# Side-chain replacements in a nanobody against a GntR-type protein

The target is an HTH gntR-type domain-containing protein from Bacillota: MFLIDVQSKTPIFEQLKKQILEFISIQVLSPNDKLPSVRSLASQLGVNPNTVAKAYQELETQGYIYTVKGKGCFISDNDTDAQIRLEKMKEFKDKVKEMKKYHIGKDGLYQTINEVYEEEYHD

The starting binder is a 116-residue nanobody: QLQLVESGGGLVQAGGSLRLSCTASGSTFLMGWFRQGPGKEREFVAYIRVDGGVTYYADSVKGRFTISRDNAKNTLYLQMNSLKSEDTAVYYCAAYISVEDTTPVWGKGTRVTVSS

Folding the sequences together gives this model.
């Protein structure tokens, strides 16, 4: 289910965290789905349990998963898709501010946006 | 215990289409397709969540491949259009019984060859 590349420069815990977030965003993982335990997932993936624990801890701190004492970890039933969209819009806004610092005009930005939205798959 | 039976592989000309099938003998949470090309590692192709039918694709097949499922027949499909020589591989059905177990059950695979 999860695809871990041990040859990647990206840390394994970051790869796991990103894939869980992507599966939540596209609803492959649904609210209140029970995740594997830290030890079980570490065994299934052949990785250190501390790596999985770090990924779960970060996801829980950010509100994407929650813990029920004695029951395990579950996907949050908050609207995390909206949270992801808000985070992406914030990143875009920060990039636009950077472009303003270099005196890039808004007409150039509008043209770029139009080009991206008008791209075809077979160019 | 869970058994997966694939079919539909064969030889097809580049630009052509092919439909793969996989029948599961029991309940599943998530089903998918993987493929292994000559001299390559097995790679992800597509997933479908059984409940709700949500799909997820590898970038290399988006817009060309469609994963679907017939819940009544417990059968997974992969419609492959606009086939390229790089799509030549053994295609494996994968199934996951529950969210808690991320280890797939694999089918035996079905061979797809795309000629130029």
């Amino acid at each position: 289910m999860f695809l871990i590349d041990v040859q990647s420069k990206t840390p394994i815990f970051e790869q796991l965290k990103k894939q869980i977030l992507e599966f939540i965003s596209i609803q492959v993982l649904s609210p209140n789905d029970k995740l594997p335990s830290v030890r079980s997932l570490a065994s299934q993936l052949g990785v250190n349990p501390n790596t999985v624990a770090k990924a779960y801890q970060e996801l829980e701190t950010q509100g994407y998963i929650y813990t029920v004492k004695g029951k395990g970890c579950f996907i949050s039933d908050n609207d995390t898709d909206a949270q992801i969209r808000l985070e992406k819009m914030k990143e875009f806004k920060d990039k636009v501010k950077e472009m303003k610092k270099y005196h890039i005009g808004k007409d150039g930005l509008y043209q770029t946006i139009n080009e991206v939205y008008e791209e075809e798959y077979h160019d | 215990q869970l058994q997966l039976v694939e079919s539909g592989g064969g030889l097809v000309q580049a630009g052509g289409s092919l439909r793969l099938s996989c029948t599961a003998s029991g309940s599943t949470f998530l089903m998918g397709w993987f493929r292994q090309g000559p001299g390559k590692e097995r790679e992800f192709v597509a997933y479908i969540r059984v409940d709700g039918g949500v799909t997820y694709y590898a970038d290399s097949v988006k817009g060309r491949f469609t994963i679907s499922r017939d819940n009544a027949k417990n059968t997974l499909y992969l419609q492959m259009n606009s086939l390229k020589s790089e799509d030549t591989a053994v295609y494996y059905c994968a199934a996951y019984i529950s969210v808690e177990d991320t280890t797939p059950v694999w089918g035996k695979g079905t061979r797809v060859t795309v000629s130029s």

The site combines the target's N-terminus (Met1 to Leu3), a helix bearing Glu22, Phe23 and Ile26, a loop from Gln27 to Pro36, and a helix bearing Ser40, Leu41 and Gln44. Binder Phe29, Leu30, Tyr47 and Tyr96 gather around target Met1, while binder Arg49 and Glu100 form salt bridges with the loop.

Numbering is sequential along each chain rather than by antibody convention, and residues below are the binder's unless marked as the target's. All structures and binding outcomes here are computed, and none is measured. Each candidate modifies the running best, initially the starting binder, and only improvements are carried forward.

## Candidate 1

With Thr28 to Ala and Val99 to Pro, predicted affinity is improved. Position 28 makes no lasting contact either way, and proline rests on target Asp33 as valine did. Neighbouring Glu100 gains a backbone-to-backbone hydrogen bond with target Lys34, possibly because proline restrains the binder's loop. Both replacements are kept.

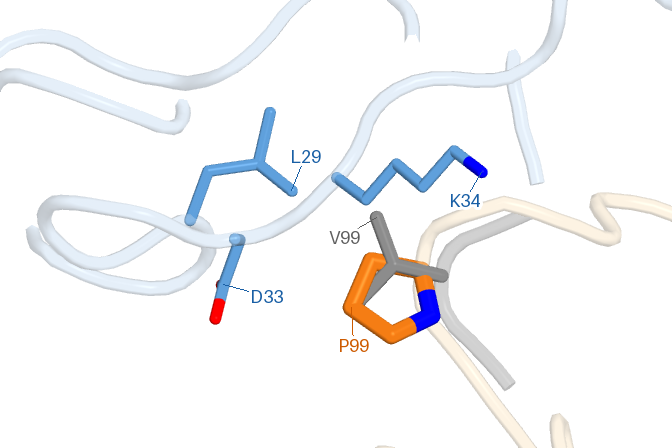
Val99 to Pro beside target Leu29, Asp33 and Lys34, with the old side chain gray, the new one orange and target residues blue. Here and below, any dashes link polar atoms that lie close in one sampled model; only those that persist from model to model count as bonds in the text.

## Candidate 2

If Arg49 to Tyr and Glu100 to Leu are introduced, binding is expected to weaken sharply. The original residues form salt bridges with target Asp33 and Lys34, respectively, which neutral side chains cannot do. The candidate has no reliable pose, so lost charge pairing is only a plausible cause.

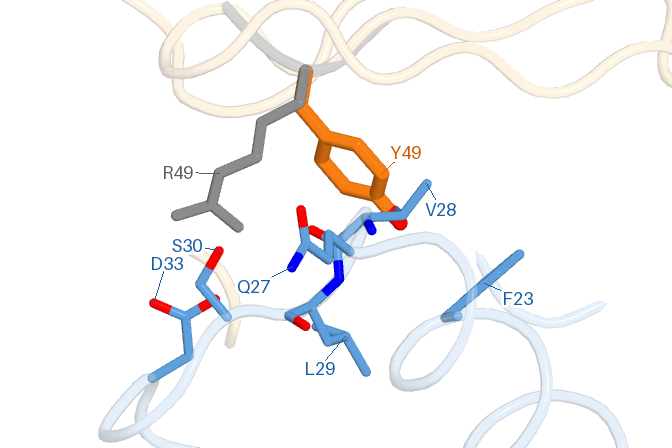
Arg49 to Tyr, overlaid on the earlier pose, near target Val28, Ser30 and Asp33.

## Candidate 3

The variant with Leu30 to Ile, Pro99 to Asp, Asp101 to Gln and Thr102 to Ile has greatly decreased predicted affinity relative to the running best. Its placement is uncertain. Asp99 may repel target Asp33, and isoleucine lacks the hydroxyl that Thr102 offers target Gln44, but neither effect is isolated.

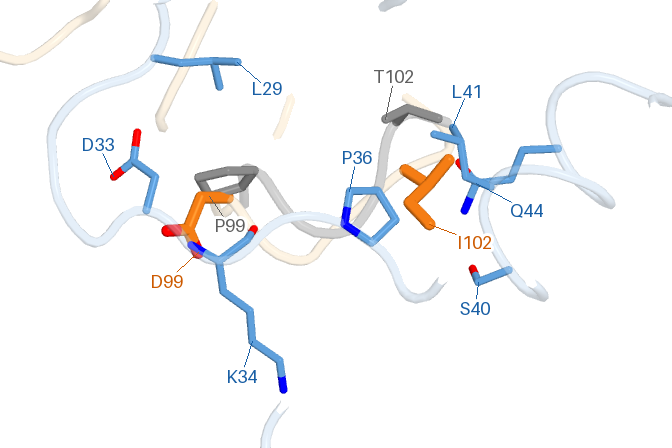
Thr102 to Ile and Pro99 to Asp, overlaid on the earlier pose, near target Asp33, Leu41 and Gln44.

## Candidate 4

For Asp101 to Leu, modelled binding is much lower. Asp101 only grazes target Gln44, so its contacts do not explain why no dependable complex emerges. The aspartate may support the shape of the binder's loop.

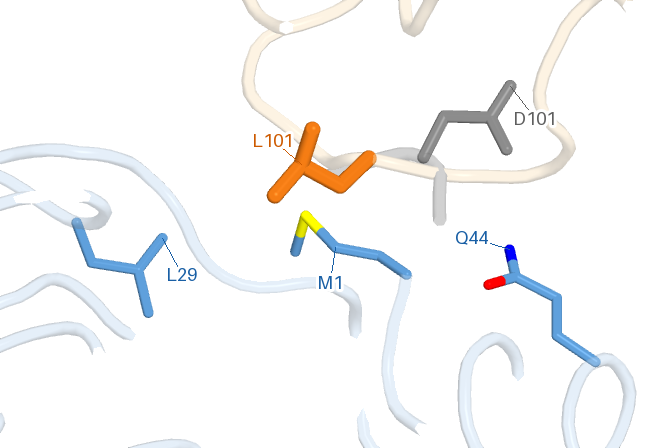
Asp101 to Leu, overlaid on the earlier pose, with target Met1, Leu29 and Gln44.

## Candidate 5

Computed affinity after Phe29 to Met, Val54 to Phe, Tyr56 to Phe and Glu100 to Gln stands far below that of the running best. No clear binding mode is found. Glutamine gives up the charge that pairs with target Lys34, and a ring at 54 may crowd target Gln27, where valine fits.

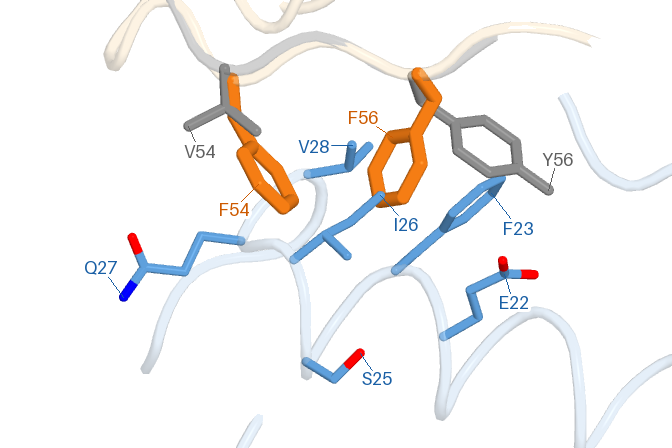
Tyr56 to Phe and Val54 to Phe, overlaid on the earlier pose, near target Glu22, Phe23, Ile26 and Gln27.

## Candidate 6

Were the binder to take on Phe29 to Tyr, Val54 to Thr, Tyr56 to Met and Glu100 to Arg, the predicted result would be a large loss of binding. The pose is unresolved. Arginine would bring positive charge toward target Lys34, and methionine removes the ring lying against target Phe23 and Ile26. Either could contribute.

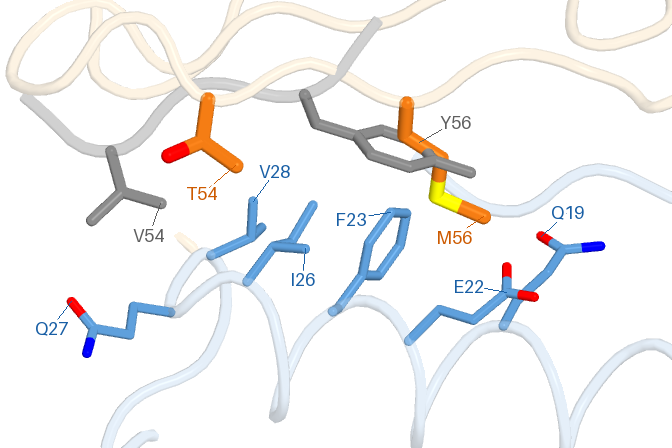
Tyr56 to Met and Val54 to Thr near target Glu22, Phe23, Ile26 and Gln27.

## Candidate 7

With Tyr47 to Phe, predicted affinity is compromised. Tyrosine hydrogen-bonds to the backbone of target Met1 and lies against target Met1 and Phe23, whereas phenylalanine merely brushes that methionine. Phe44 also loses its packing with target Leu3, and Arg49 with target Val28. The hydroxyl appears to hold the target's N-terminus in place.

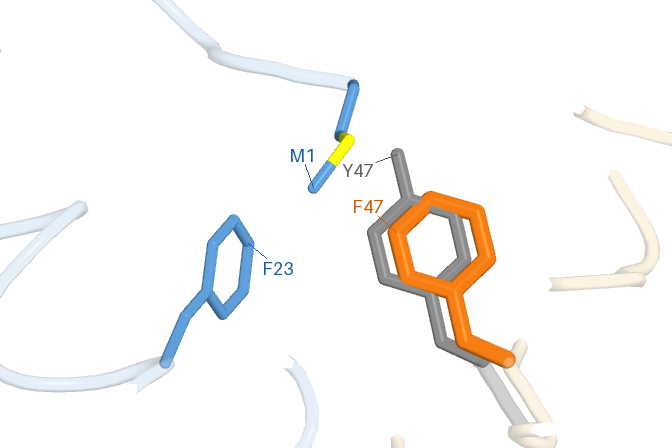
Tyr47 to Phe beside target Met1 and Phe23.

## Candidate 8

If Tyr96 to Trp is introduced, binding is expected to improve. Both rings contact target Met1, although hydrogen bonds to its backbone from positions 96 and 102 disappear, as do the contacts of Leu30 with target Val28 and Arg49 with target Ser30. In exchange, Thr102 settles against target Pro36, Ser40 and Gln44. The larger ring may seat the binder's loop more favorably, and Trp96 is kept.

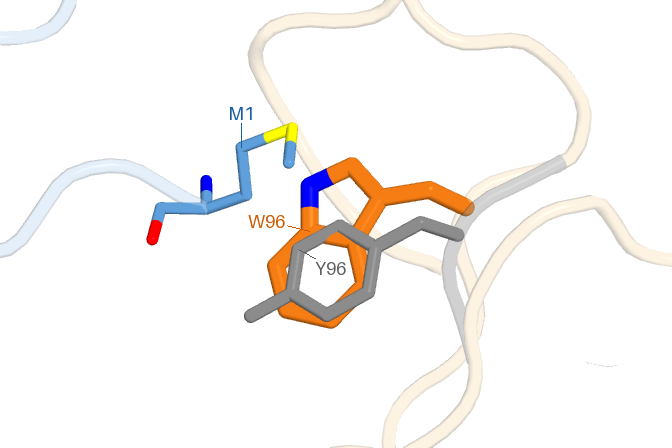
Tyr96 to Trp beside target Met1.

## Candidate 9

The variant with Phe29 to Trp, Arg49 to Trp, Glu100 to Met and Thr103 to His has sharply decreased computed affinity. It cannot be placed reliably. The charged partners of target Asp33 and Lys34 are both removed, and extra bulk may crowd target Met1.

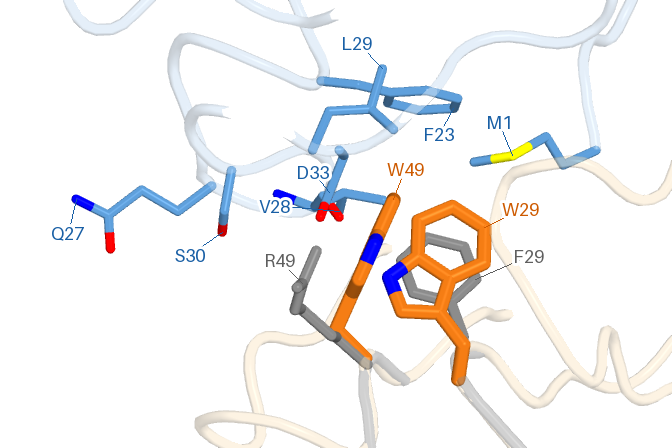
Arg49 to Trp and Phe29 to Trp, overlaid on the earlier pose, near target Met1, Val28 and Asp33.

## Candidate 10

For Phe29 to Val and Trp96 to Asn, predicted binding is far lower. Both original rings press against target Met1. Smaller side chains, one of them polar, probably leave this hydrophobic residue poorly covered, though no trustworthy pose confirms it.

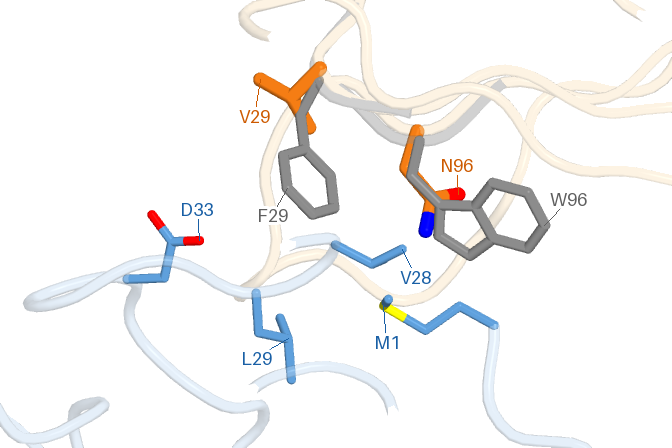
Phe29 to Val and Trp96 to Asn, overlaid on the earlier pose, near target Met1 and Val28.

## Candidate 11

Modelled affinity after Trp96 to Tyr and Pro99 to Val stands far below that of the running best. These reversions restore the hydrogen bonds to target Met1 and Ser30. However, Glu100 loses its backbone bond to target Lys34, and Thr102 its packing with target Pro36 and Ser40, suggesting that these contacts matter more than those regained.

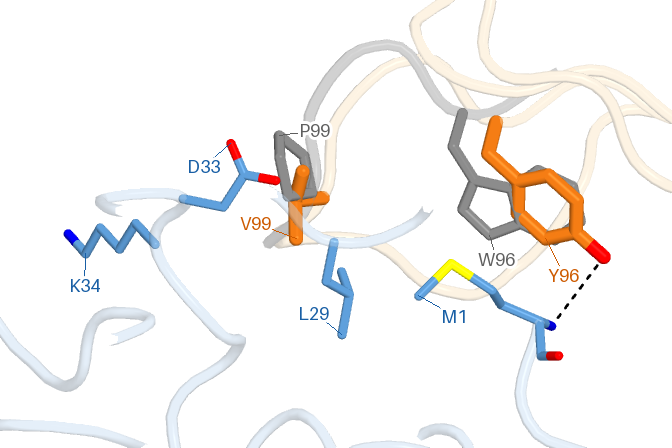
Pro99 to Val and Trp96 to Tyr near target Met1, Asp33 and Lys34.

## Candidate 12

Were the binder to take on Gly52 to Asn, Ser98 to Ala, Thr102 to Val and Thr103 to Glu, the predicted result would be an improvement in binding. Asn52 adds a hydrogen bond to the backbone of target Gln27. Val102 covers the same patch as threonine, Glu103 skims target Gln44, and Ala98 makes no stable contact.

Elsewhere, Tyr47 reaches target Leu3 and Arg49 regains target Ser30, while Glu100 loses its salt bridge. No single replacement can be credited, and all four are carried forward.

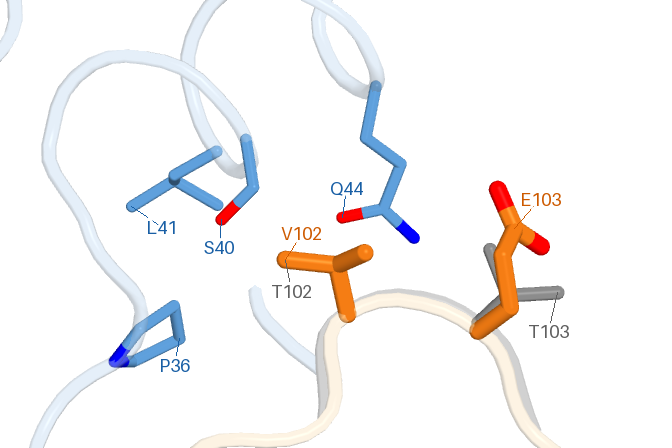
Thr102 to Val and Thr103 to Glu near target Pro36, Ser40, Leu41 and Gln44.

## Candidate 13

With Glu100 to Val, computed affinity is compromised. Valine keeps the backbone bond and packing with target Lys34 and adds target Leu35, while Tyr47 loses target Leu3. Even without a salt bridge, glutamate may suit the nearby lysine better than a hydrophobic side chain does.

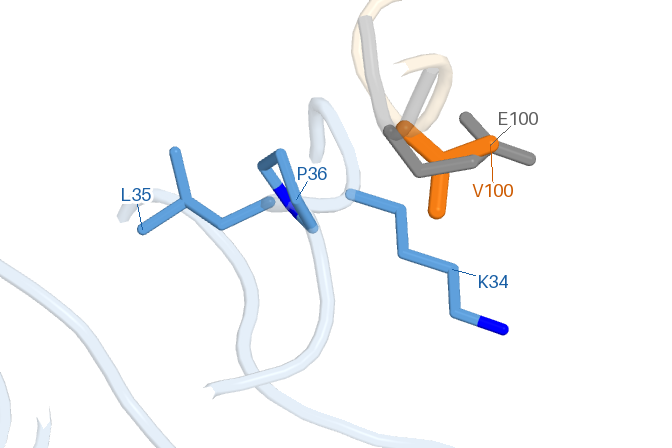
Glu100 to Val beside target Lys34, Leu35 and Pro36.

## Candidate 14

If Trp96 to Phe, Pro99 to Ile, Val102 to Thr and Glu103 to Ser are introduced, binding is expected to weaken greatly. Isoleucine adds contact with target Leu29, but backbone hydrogen bonds to target Lys34 and Gln44 are lost. The bond to the lysine again vanishes along with Pro99, consistent with proline shaping the loop. Phe96 also offers target Met1 a smaller ring.

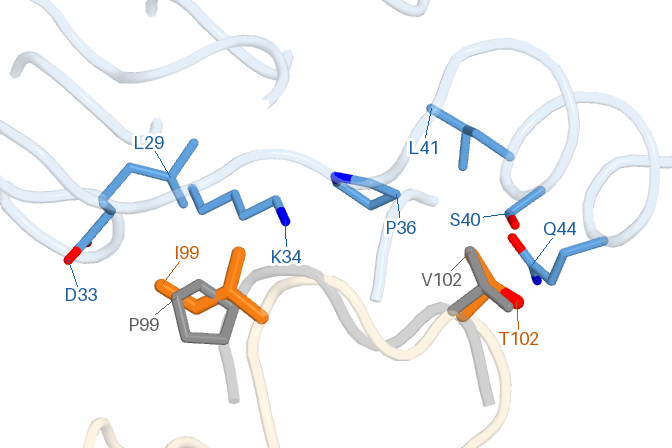
Val102 to Thr and Pro99 to Ile near target Leu29, Asp33, Lys34 and Gln44.

## Candidate 15

The variant with Phe29 to Asn, Leu30 to Asn, Tyr47 to Met and Trp96 to Leu has greatly decreased predicted affinity. The asparagines largely disengage from target Met1, and Met47 lacks tyrosine's bond to its backbone. Packing with target Leu3 and hydrogen bonds to target Glu22 and Gln44 also go, suggesting that this mostly aromatic cluster supports the wider interface.

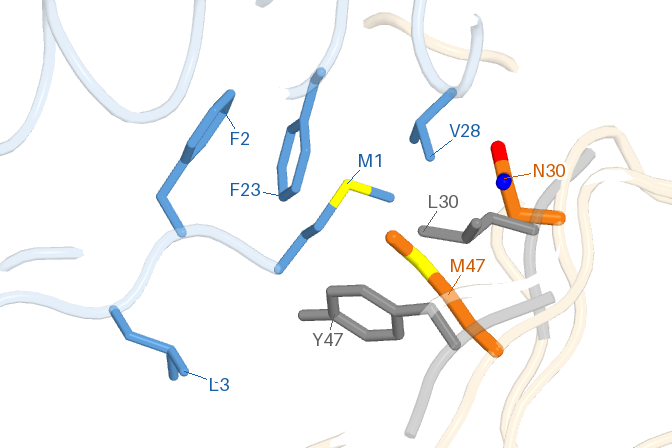
Tyr47 to Met and Leu30 to Asn near target Met1, Leu3, Phe23 and Val28.

## Candidate 16

For Arg49 to Leu, Val54 to Ala, Tyr56 to Asn and Glu100 to Arg, modelled binding is much lower. No convincing pose results. Leucine cannot reproduce the polar bonds of Arg49 to target Val28, Ser30 and Asp33. The smaller residues at 54 and 56 probably reduce packing, and Arg100 may repel target Lys34.

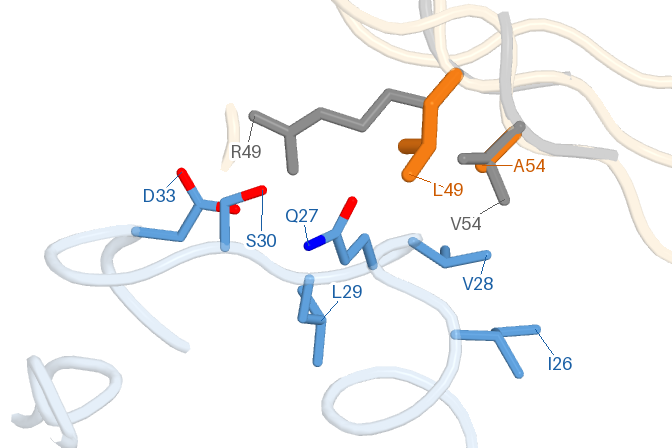
Arg49 to Leu and Val54 to Ala, overlaid on the earlier pose, near target Gln27, Val28, Ser30 and Asp33.

## Candidate 17

Predicted affinity after Val102 to Thr stands about level with that of the running best. These similarly shaped residues both contact target Pro36, Ser40, Leu41 and Gln44 and bond to that glutamine through their backbone. Shape seems to matter more than polarity, so valine alone is unlikely to explain the gain in candidate 12. Val102 stays.

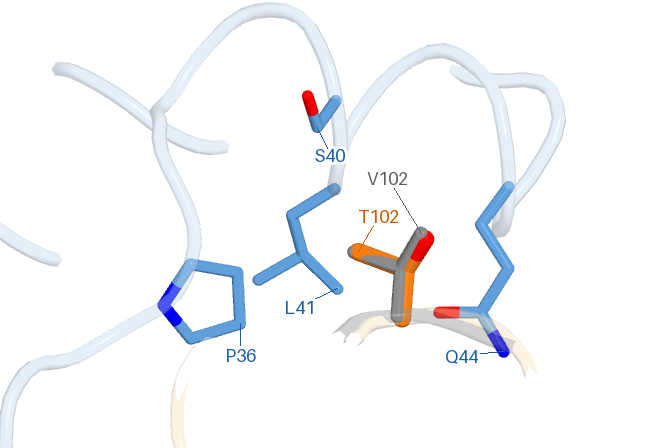
Val102 to Thr beside target Pro36, Ser40, Leu41 and Gln44.

## Candidate 18

Were the binder to take on Tyr56 to Phe, the expected result would be essentially no change in binding. The hydrogen bond to target Glu22 goes, but the ring still lies against target Glu22, Phe23 and Ile26. Unlike the hydroxyl of Tyr47, this one appears dispensable. The running best retains Tyr56.

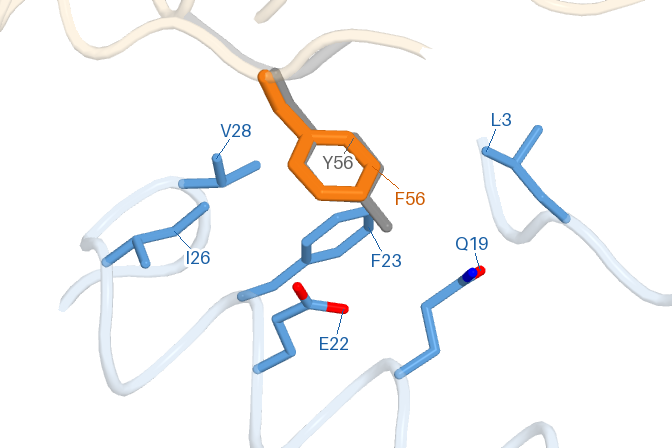
Tyr56 to Phe beside target Glu22, Phe23 and Ile26.

## Candidate 19

With Arg49 to Ser, Tyr56 to Phe, Asp101 to Tyr and Glu103 to Ala, predicted affinity is severely compromised. The bound arrangement is uncertain. Since Phe56 is tolerated alone, likelier causes are the loss of arginine's bonds to the target loop and the change at 101, a position already sensitive in candidate 4.

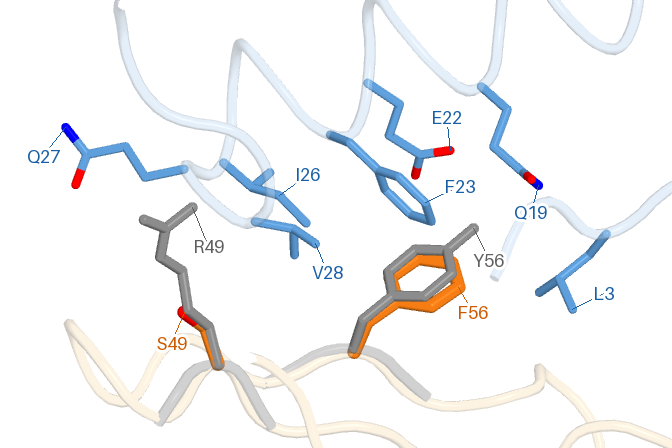
Tyr56 to Phe and Arg49 to Ser, overlaid on the earlier pose, near target Glu22, Phe23, Ile26 and Val28.

## The final design

Candidate 12 is the overall best: QLQLVESGGGLVQAGGSLRLSCTASGSAFLMGWFRQGPGKEREFVAYIRVDNGVTYYADSVKGRFTISRDNAKNTLYLQMNSLKSEDTAVYYCAAWIAPEDVEPVWGKGTRVTVSS

It carries Thr28 to Ala, Gly52 to Asn, Tyr96 to Trp, Ser98 to Ala, Val99 to Pro, Thr102 to Val and Thr103 to Glu. Its predicted binding is far better than the starting binder's, and its interface is modelled with confidence.

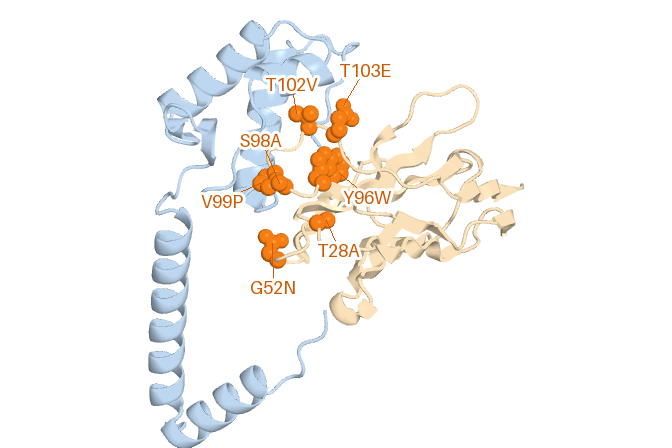
The final complex, with the target pale blue, the binder pale orange and side chains that differ from the start as orange spheres.

## What this target wants from a binder

The predictions favor a hydrophobic, largely aromatic enclosure for target Met1, built from Phe29, Leu30, Tyr47 and Trp96. Single replacements support the hydroxyl at 47 and tryptophan over tyrosine at 96.

Along the target loop, they favor Arg49 facing target Asp33, glutamate at 100 beside target Lys34, and Pro99, which accompanies backbone pairing with that lysine. Asn52 supplies a bond to target Gln27. The evidence for 49, 52 and 99 comes only from combined replacements.

Against the target helices, either tyrosine or phenylalanine serves at 56, and either valine or threonine at 102. The predictions disfavor small or polar substitutes around target Met1, removal of Arg49, hydrophobic or positive residues at 100, and leucine in place of Asp101, even though that aspartate hardly meets the target.